Designing a minibinder against a YdhG-like protein from Dietzia timorensis

The target was a YdhG-like domain-containing protein from Dietzia timorensis, possibly just one domain of it. Its site consisted of beta strands and neighbouring loops, mixing aromatic, polar and basic side chains.

Target sequence: MAKPTTIDEYIAPLTPEQAESIEEFRRLGHSAVPDAEEAVKWGHPAIVHPRGTILFVFSAHAKHASIAFTPSTREHFDAQLTDYSTGKGSVKLPYTQEIPSALIKEMMSFRLREFEDDGVLWM

Starting 66-residue binder: LHFLYRLLQMSDEELDEMIEKEAKEKAKEILKKKGKKVDEDEEDELIFQAIIYYGAFYYELKRALA

This is the structural model for those sequences.
Amino acid sequence: MAKPTTIDEYIAPLTPEQAESIEEFRRLGHSAVPDAEEAVKWGHPAIVHPRGTILFVFSAHAKHASIAFTPSTREHFDAQLTDYSTGKGSVKLPYTQEIPSALIKEMMSFRLREFEDDGVLWM
Amino acid sequence: LHFLYRLLQMSDEELDEMIEKEAKEKAKEILKKKGKKVDEDEEDELIFQAIIYYGAFYYELKRALA
């Protein structure tokens, strides 16, 4: 099977719970970034700023979904993420837990503002 | 260092393919060093995290060279 080049293609082979999580991140991304473009970057769904900058990336795994932001964004929310497993810029969301959609959208909005206002990039 | 010139010539699609390939190779090295099998979920997350690291490095390096 060819690799997915759209988020719809990425979702197609997923289980229902995986697809639901990816669709929620997709929906939140377009809500937080009104002019967003979407793509498959690095083999994973991404929300891309109209200027071409990748804002955040998300993925479905066997037992959890992950969403990755810049380390700057993820670190800004350290106090609100104490109940979640996190990586350098990522938040892990087991399918057995409800997605904290309001928090994730706040993170997406912060990532947009840090890029647009301060030019903060992934490195 | 002809790699930097190659990087400037890559399309975004070519760059994404290189990032995915290098991240998977790095994840395999990490798993091999552990000497123990990890479950599928942990392996996939390691690959995803490696992709972020390589993606951030190469994408920003390409921007810096432009």

All structures and binding outcomes here were computed, so none is an experimental finding. Every mutation was in the binder, which faced the target mainly with its third helix and partly with its second.

1. With serine in place of Asp44 and methionine in place of Ala56, predicted binding rose. Both sat on the third helix. Ser44 added a hydrogen bond to the target's His61, which aspartate had only rested against. Alanine had reached just the target's Trp122, whereas methionine also reached Trp42 and Ile54, plausibly filling a hydrophobic gap. Either could have helped, and both were carried forward.

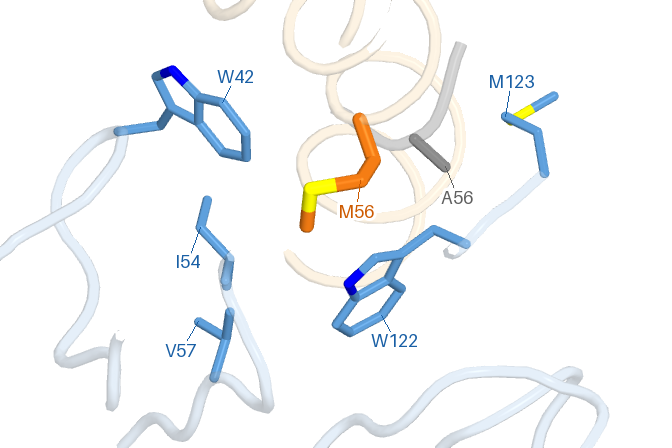
Methionine in place of Ala56 near target Trp42, Ile54 and Trp122, with the old side chain gray, the new one orange and target residues blue. Dashes in these pictures mark polar contacts in a single prediction; some don't hold up in repeat predictions, and the text doesn't count them.

2. The binder carrying tyrosine in place of both Glu40 and Phe48 roughly matched the best design so far in predicted binding. Position 40 went from grazing the target's Ala62 to making no lasting contact. Tyr48 covered less of the target's strands than phenylalanine but hydrogen-bonded to the backbone of its Val57, perhaps an even trade. Neither mutation was kept.

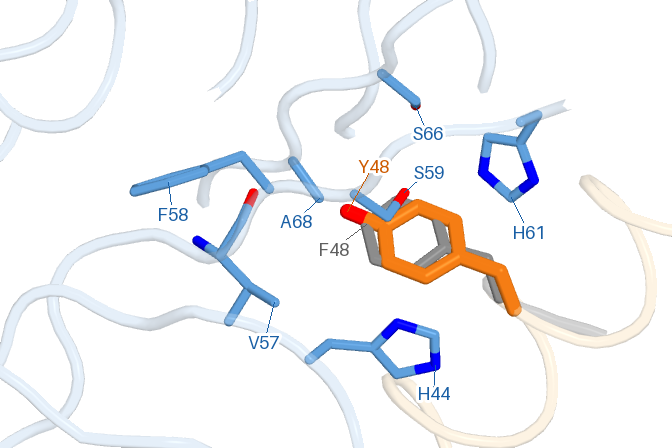
Tyrosine in place of Phe48, with target His44, Val57, Ser59 and His61.

3. With leucine in place of Asp16, serine in place of Asp41 and histidine in place of Glu45, modelled binding weakened. Leu16, on the second helix, could not keep aspartate's hydrogen bond to the target's Trp42. Ser41 lost the bond to the target's Ala62 backbone, and His45 gave up bonds to its His61 and His64 while gaining Ser90. Removing acids beside a basic surface may have hurt, and the set was dropped.

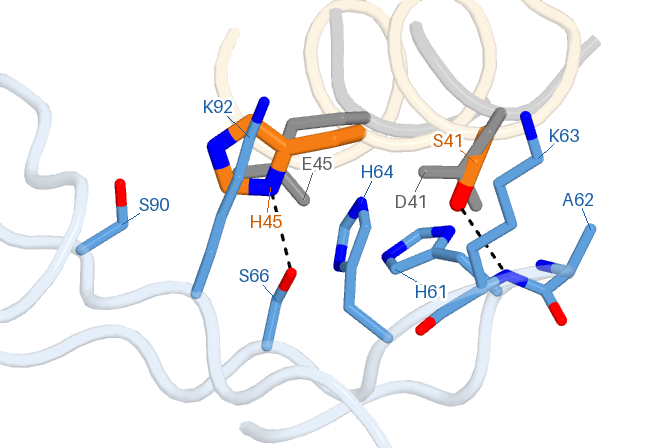
Histidine in place of Glu45 and serine in place of Asp41, with target His61, Lys63 and His64.

4. A variant with glutamine in place of Glu45, glutamate in place of Gln49 and histidine in place of Glu60 was computed to bind about as well as the best design so far. Gln45 preserved glutamate's contacts, and Glu49 still bonded to the target's Ser90. His60 lost the bond to the target's Met123 backbone but held the one to Trp122. These looked like workable substitutes together, but were not adopted.

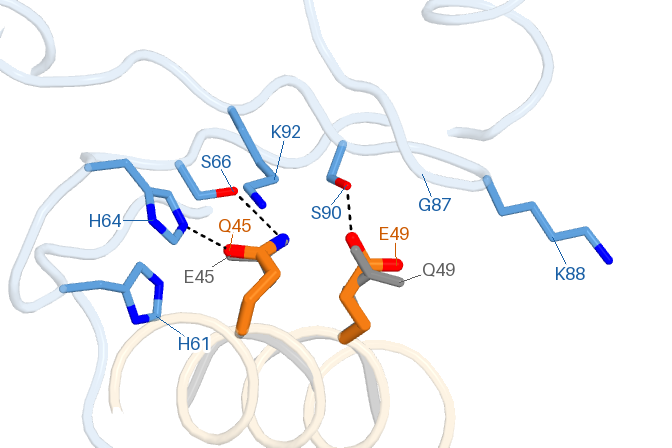
Glutamine in place of Glu45 and glutamate in place of Gln49, with target His64, Ser66 and Ser90.

5. For glutamine in place of Asp41 and asparagine in place of Phe48, predicted affinity was lower. Asp41 had hydrogen-bonded to the target's Ala62, Lys63 and His64, while glutamine found no stable partner. Asn48 gave up the ring's broad contact and merely brushed the target's His61. Both positions had lost their hold with little in return, and the pair was discarded.

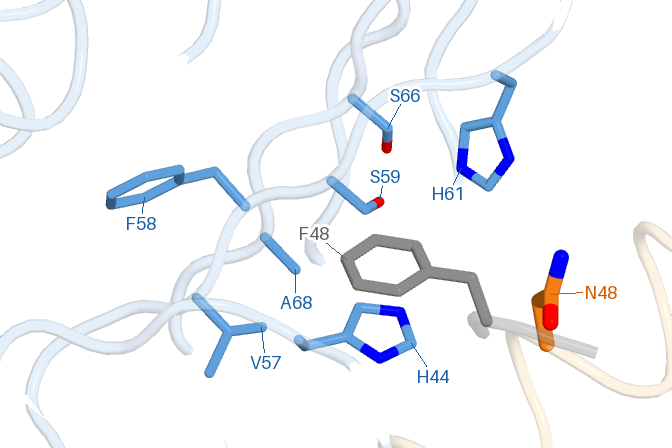
Asparagine in place of Phe48, with target His44, Ser59 and His61.

6. With glutamine in place of Glu20 and serine in place of Phe48, predicted binding went up. Position 20, on the second helix, lost its salt bridge to the target's Lys3. Ser48 exchanged the ring's broad contact for hydrogen bonds to the target's His44 and Ser59. A small hydroxyl may have suited this partly polar patch, though the round did not separate the mutations. This became the best design so far.

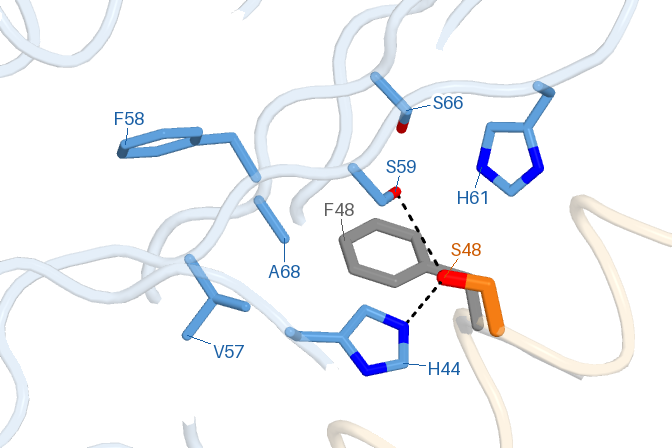
Serine in place of Phe48, with target His44, Val57 and Ser59.

7. The binder carrying phenylalanine in place of Ser48 and valine in place of Ile52 underperformed the best design so far in the model. The ring regained its wide footprint at the expense of serine's hydrogen bonds. Val52 left the target's His44, stayed on Val57 and reached Ala68 and Trp122. Touching more of the target brought no predicted gain, and neither was retained.

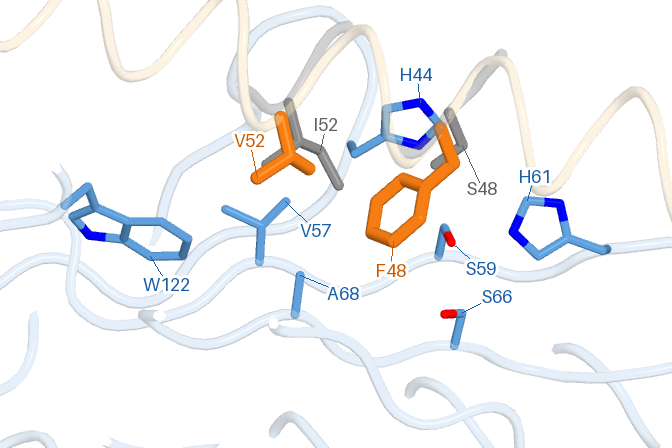
Phenylalanine in place of Ser48 and valine in place of Ile52, with target His44, Val57 and Trp122.

8. With glutamine in place of Glu45 and leucine in place of Tyr59, computed binding weakened. Gln45 kept the same partners. Leu59 still touched the target's Trp42 but lost tyrosine's contact with Ile54 and its hydrogen bond to the Gly52 backbone. Losing the ring and hydroxyl was a plausible cause, though the missing charge at 45 could also have mattered. Both were dropped.

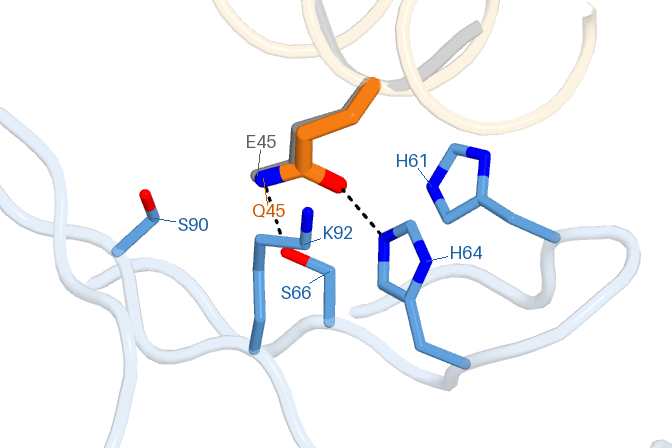
Glutamine in place of Glu45, with target His61, His64, Ser66 and Lys92.

9. A variant with methionine in place of Tyr53 and tyrosine in place of Gly55 proved far inferior in predicted binding. Tyr53 had bonded to the target's backbone at Phe69 and Gly89 and leaned on Trp122, none of which methionine did. Tyr55 pressed against the target's Trp42, which glycine had only skimmed, while the binder's Tyr59 lost that contact, suggesting crowding. The variant was set aside.

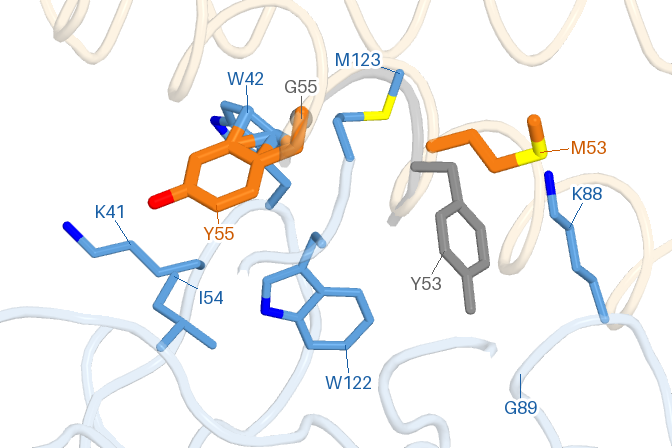
Methionine in place of Tyr53 and tyrosine in place of Gly55, with target Trp42, Gly89 and Trp122.

10. For serine in place of Asp41 and isoleucine in place of Glu60, predicted affinity was far lower. Ser41 again missed the target's Ala62 backbone. Ile60 lay against the target's Trp122 and Met123 but could not bond to their backbone as glutamate had, and the binder's Tyr53 also came away. Hydrophobic contact seemed a poor substitute for these polar links, and neither mutation stayed.

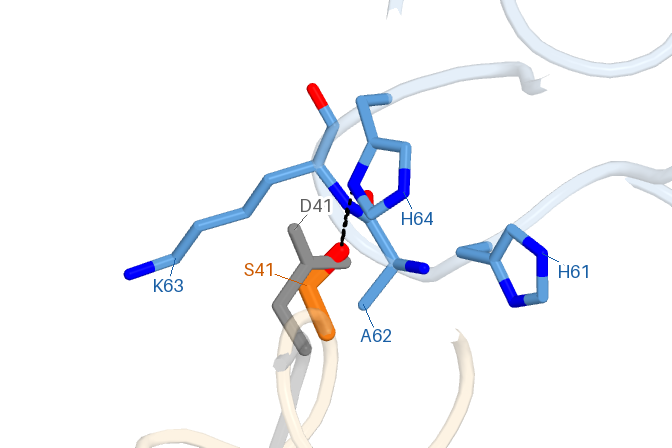
Serine in place of Asp41, with target Ala62, Lys63 and His64.

11. With glutamate in place of Asp16, aspartate in place of Glu45 and glycine in place of Met56, modelled binding fell sharply. Glu16 lacked aspartate's salt bridge to the target's Lys3. Asp45 gained one to the target's Lys92 but lost the hydrogen bond to His61. Gly56 all but vacated the space among the target's Trp42, Ile54 and Trp122 and may have loosened the helix, making it a likely contributor. The set was dropped.

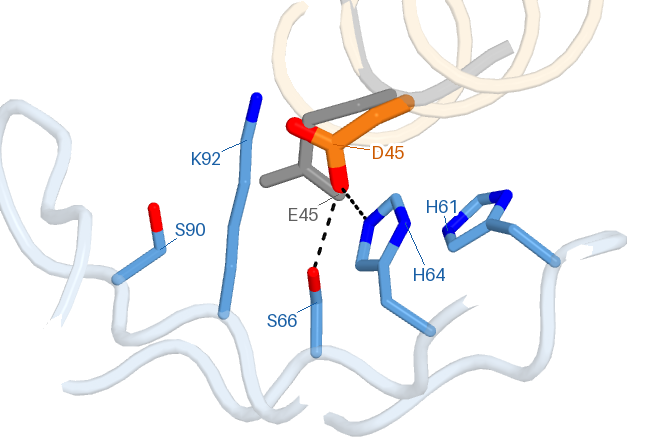
Aspartate in place of Glu45, with target His61, His64 and Lys92.

12. The binder carrying glutamine in place of Glu45 and tryptophan in place of Glu60 was predicted to trail the best design so far. Gln45 again preserved its contacts. Trp60 touched only the target's Met123, without glutamate's backbone bonds, and the binder's Tyr53 detached. As with isoleucine, the loop apparently lacked a polar partner. Neither was kept.

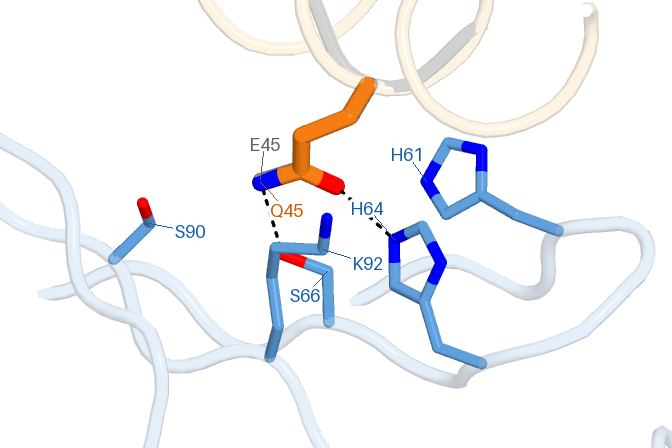
Glutamine in place of Glu45, with target His61, His64 and Ser66.

13. With valine in place of Ile52, glutamine in place of Met56 and glutamate in place of Arg63, predicted binding weakened greatly. Val52 added contact with the target's Trp122. Gln56 had methionine's neighbours but put a polar amide among hydrophobic groups. Glu63 lost arginine's hydrogen bond to the target's Arg51 backbone and its contact with Gly52. Either of the latter mutations could have explained the drop, and all were discarded.

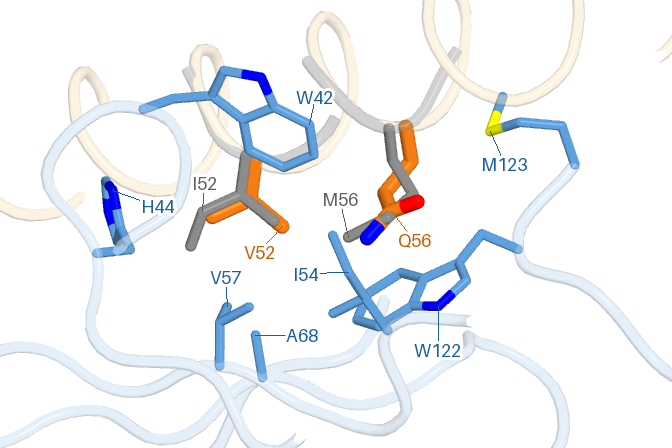
Valine in place of Ile52 and glutamine in place of Met56, with target Trp42, Ile54 and Trp122.

14. A variant with aspartate in place of Ile51, valine in place of Ile52 and glycine in place of Phe57 came out superior in computed binding. Asp51 stayed against the target's Trp42 and His44. Val52 moved from the target's His44 and Val57 to Trp42, Ala68 and Trp122, and Gly57 nearly let go of Met123. The binder's Asp12 gained a salt bridge to the target's Lys41, while Asp16 and Gln20 bonded to the target's Trp42 backbone. Smaller side chains may have let the second helix settle closer, despite the binder's Tyr53 losing its backbone bonds. All were carried forward, with no single one credited.

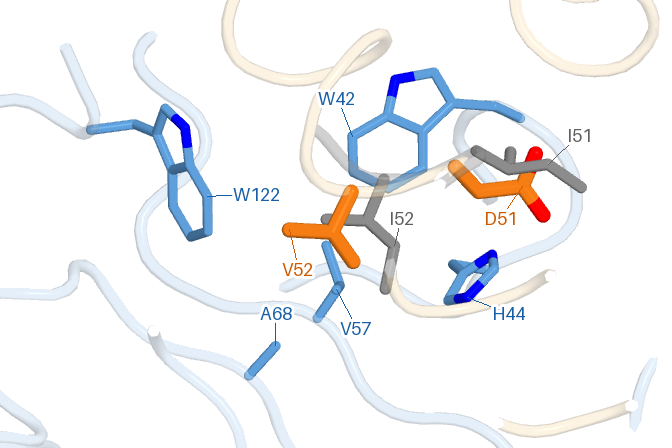
Valine in place of Ile52 and aspartate in place of Ile51, with target Trp42, His44 and Trp122.

15. For serine in place of Asp16 and glutamine in place of Glu45, predicted affinity was much lower. Ser16 lost its hold on the target's Trp42, and the new links from the binder's Asp12 and Gln20 vanished too. Gln45 kept its partners and added a bond to the target's His61, so a loosened second helix seemed the likelier cause. Both were dropped.

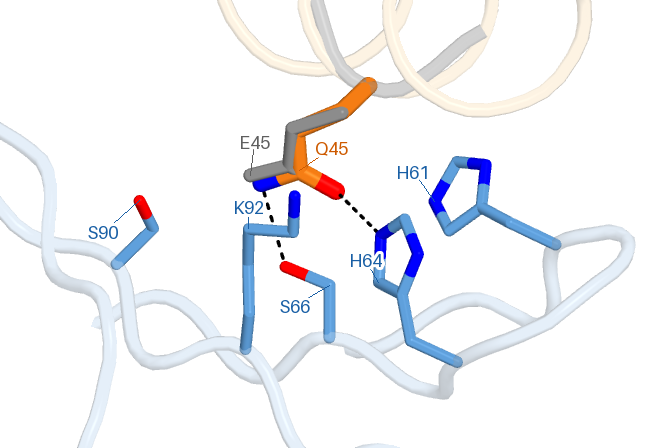
Glutamine in place of Glu45, with target His61, His64 and Lys92.

16. With glutamine in place of Glu45, phenylalanine in place of Ser48 and asparagine in place of Glu60, modelled binding fell steeply. Gln45 again bonded to the target's His61, and Phe48 traded serine's bond to the target's His44 for broad contact. Asn60, perhaps too short, lost the bonds to the target's Trp122 and Met123 backbone. The blame could not be divided, and none was kept.

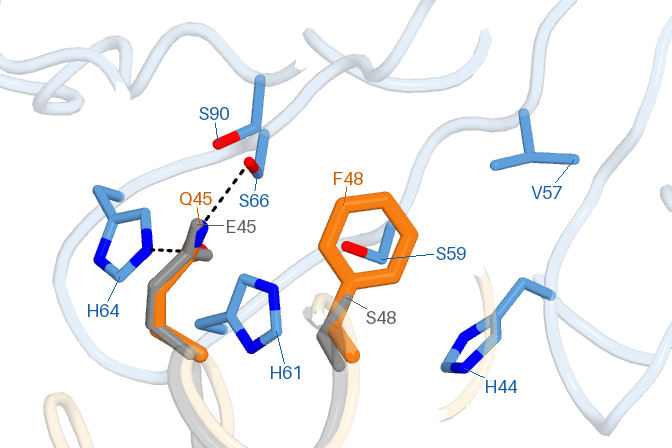
Phenylalanine in place of Ser48 and glutamine in place of Glu45, with target His44, Ser59 and His64.

17. The binder carrying serine in place of Asp39 and phenylalanine in place of Ser48 fell far short of the best design so far in predicted binding. Position 39, in a loop, made no lasting contact either way, which pointed to Phe48. The ring displaced serine's hydrogen bond, and the binder's Asp12 and Asp16 lost their bonds to the target's Lys41 and Trp42. The pair was discarded.

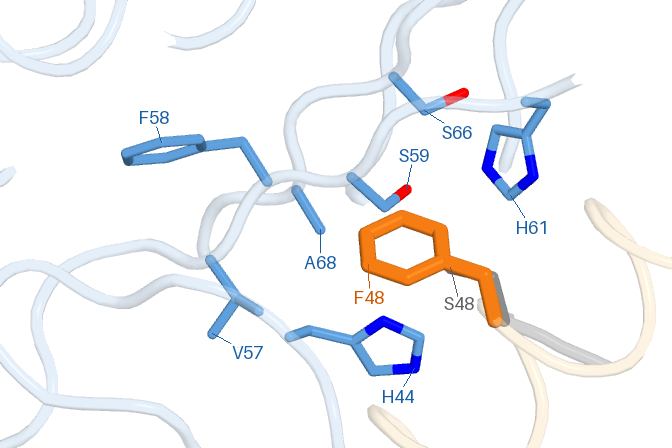
Phenylalanine in place of Ser48, with target His44, Val57 and Ser59.

18. With arginine in place of Lys21 and phenylalanine in place of Ser48, predicted binding weakened markedly. Position 21, on the second helix, stayed clear of the target. Phe48 again spread over the strands without serine's bond, while the binder's Asp12 and Gln20 lost their polar links. The repeat suggested that the ring kept this binder from seating well, and neither mutation was adopted.

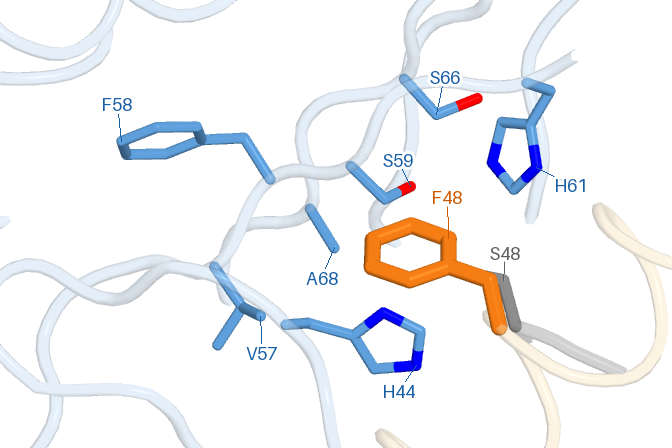
Phenylalanine in place of Ser48, with target His44, His61 and Ala68.

The best design overall came from round 14 and carried Gln20, Ser44, Ser48, Asp51, Val52, Met56 and Gly57. It was predicted to bind far better than the start, with a confidently modelled interface.

Final sequence: LHFLYRLLQMSDEELDEMIQKEAKEKAKEILKKKGKKVDEDEESELISQADVYYGMGYYELKRALA

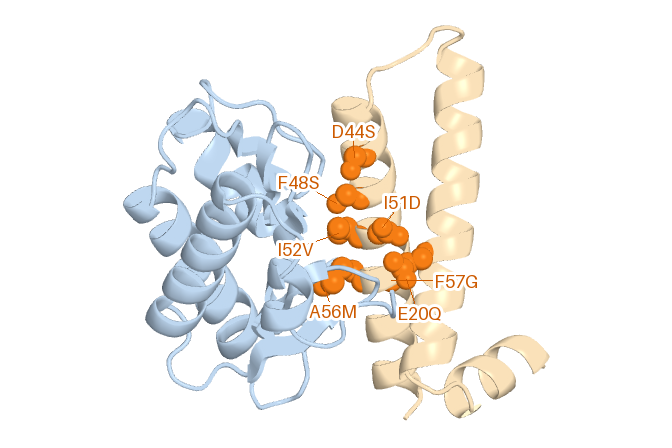
The final complex, with the target pale blue, the binder pale orange and side chains that differ from the start as orange spheres.

The predictions favored a hydrophobic centre with polar anchors around it, although every round combined mutations and individual roles remained inferences. The binder's Val52, Met56 and Tyr59 covered the target's Trp42, Ile54 and Trp122, with position 56 apparently needing a long nonpolar side chain. Serine was favored over phenylalanine at binder position 48, facing the target's His44.

At one end, the binder's Asp41, Ser44 and Glu45 supplied short polar and acidic groups to the target's His61 to Ser66 stretch. At the other, binder position 60 seemed to need a polar side chain reaching the target's Trp122 backbone, as glutamate and histidine did, while the binder's Arg63 held the loop at Gly52. On the second helix, Asp12, Asp16 and Gln20 secured the target's Lys41 and Trp42.

The predictions argued against bulk at binder positions 48 and 55, glycine or glutamine at 56, hydrophobic or short residues at 60, and giving up Asp16, Asp41, Tyr59 or Arg63.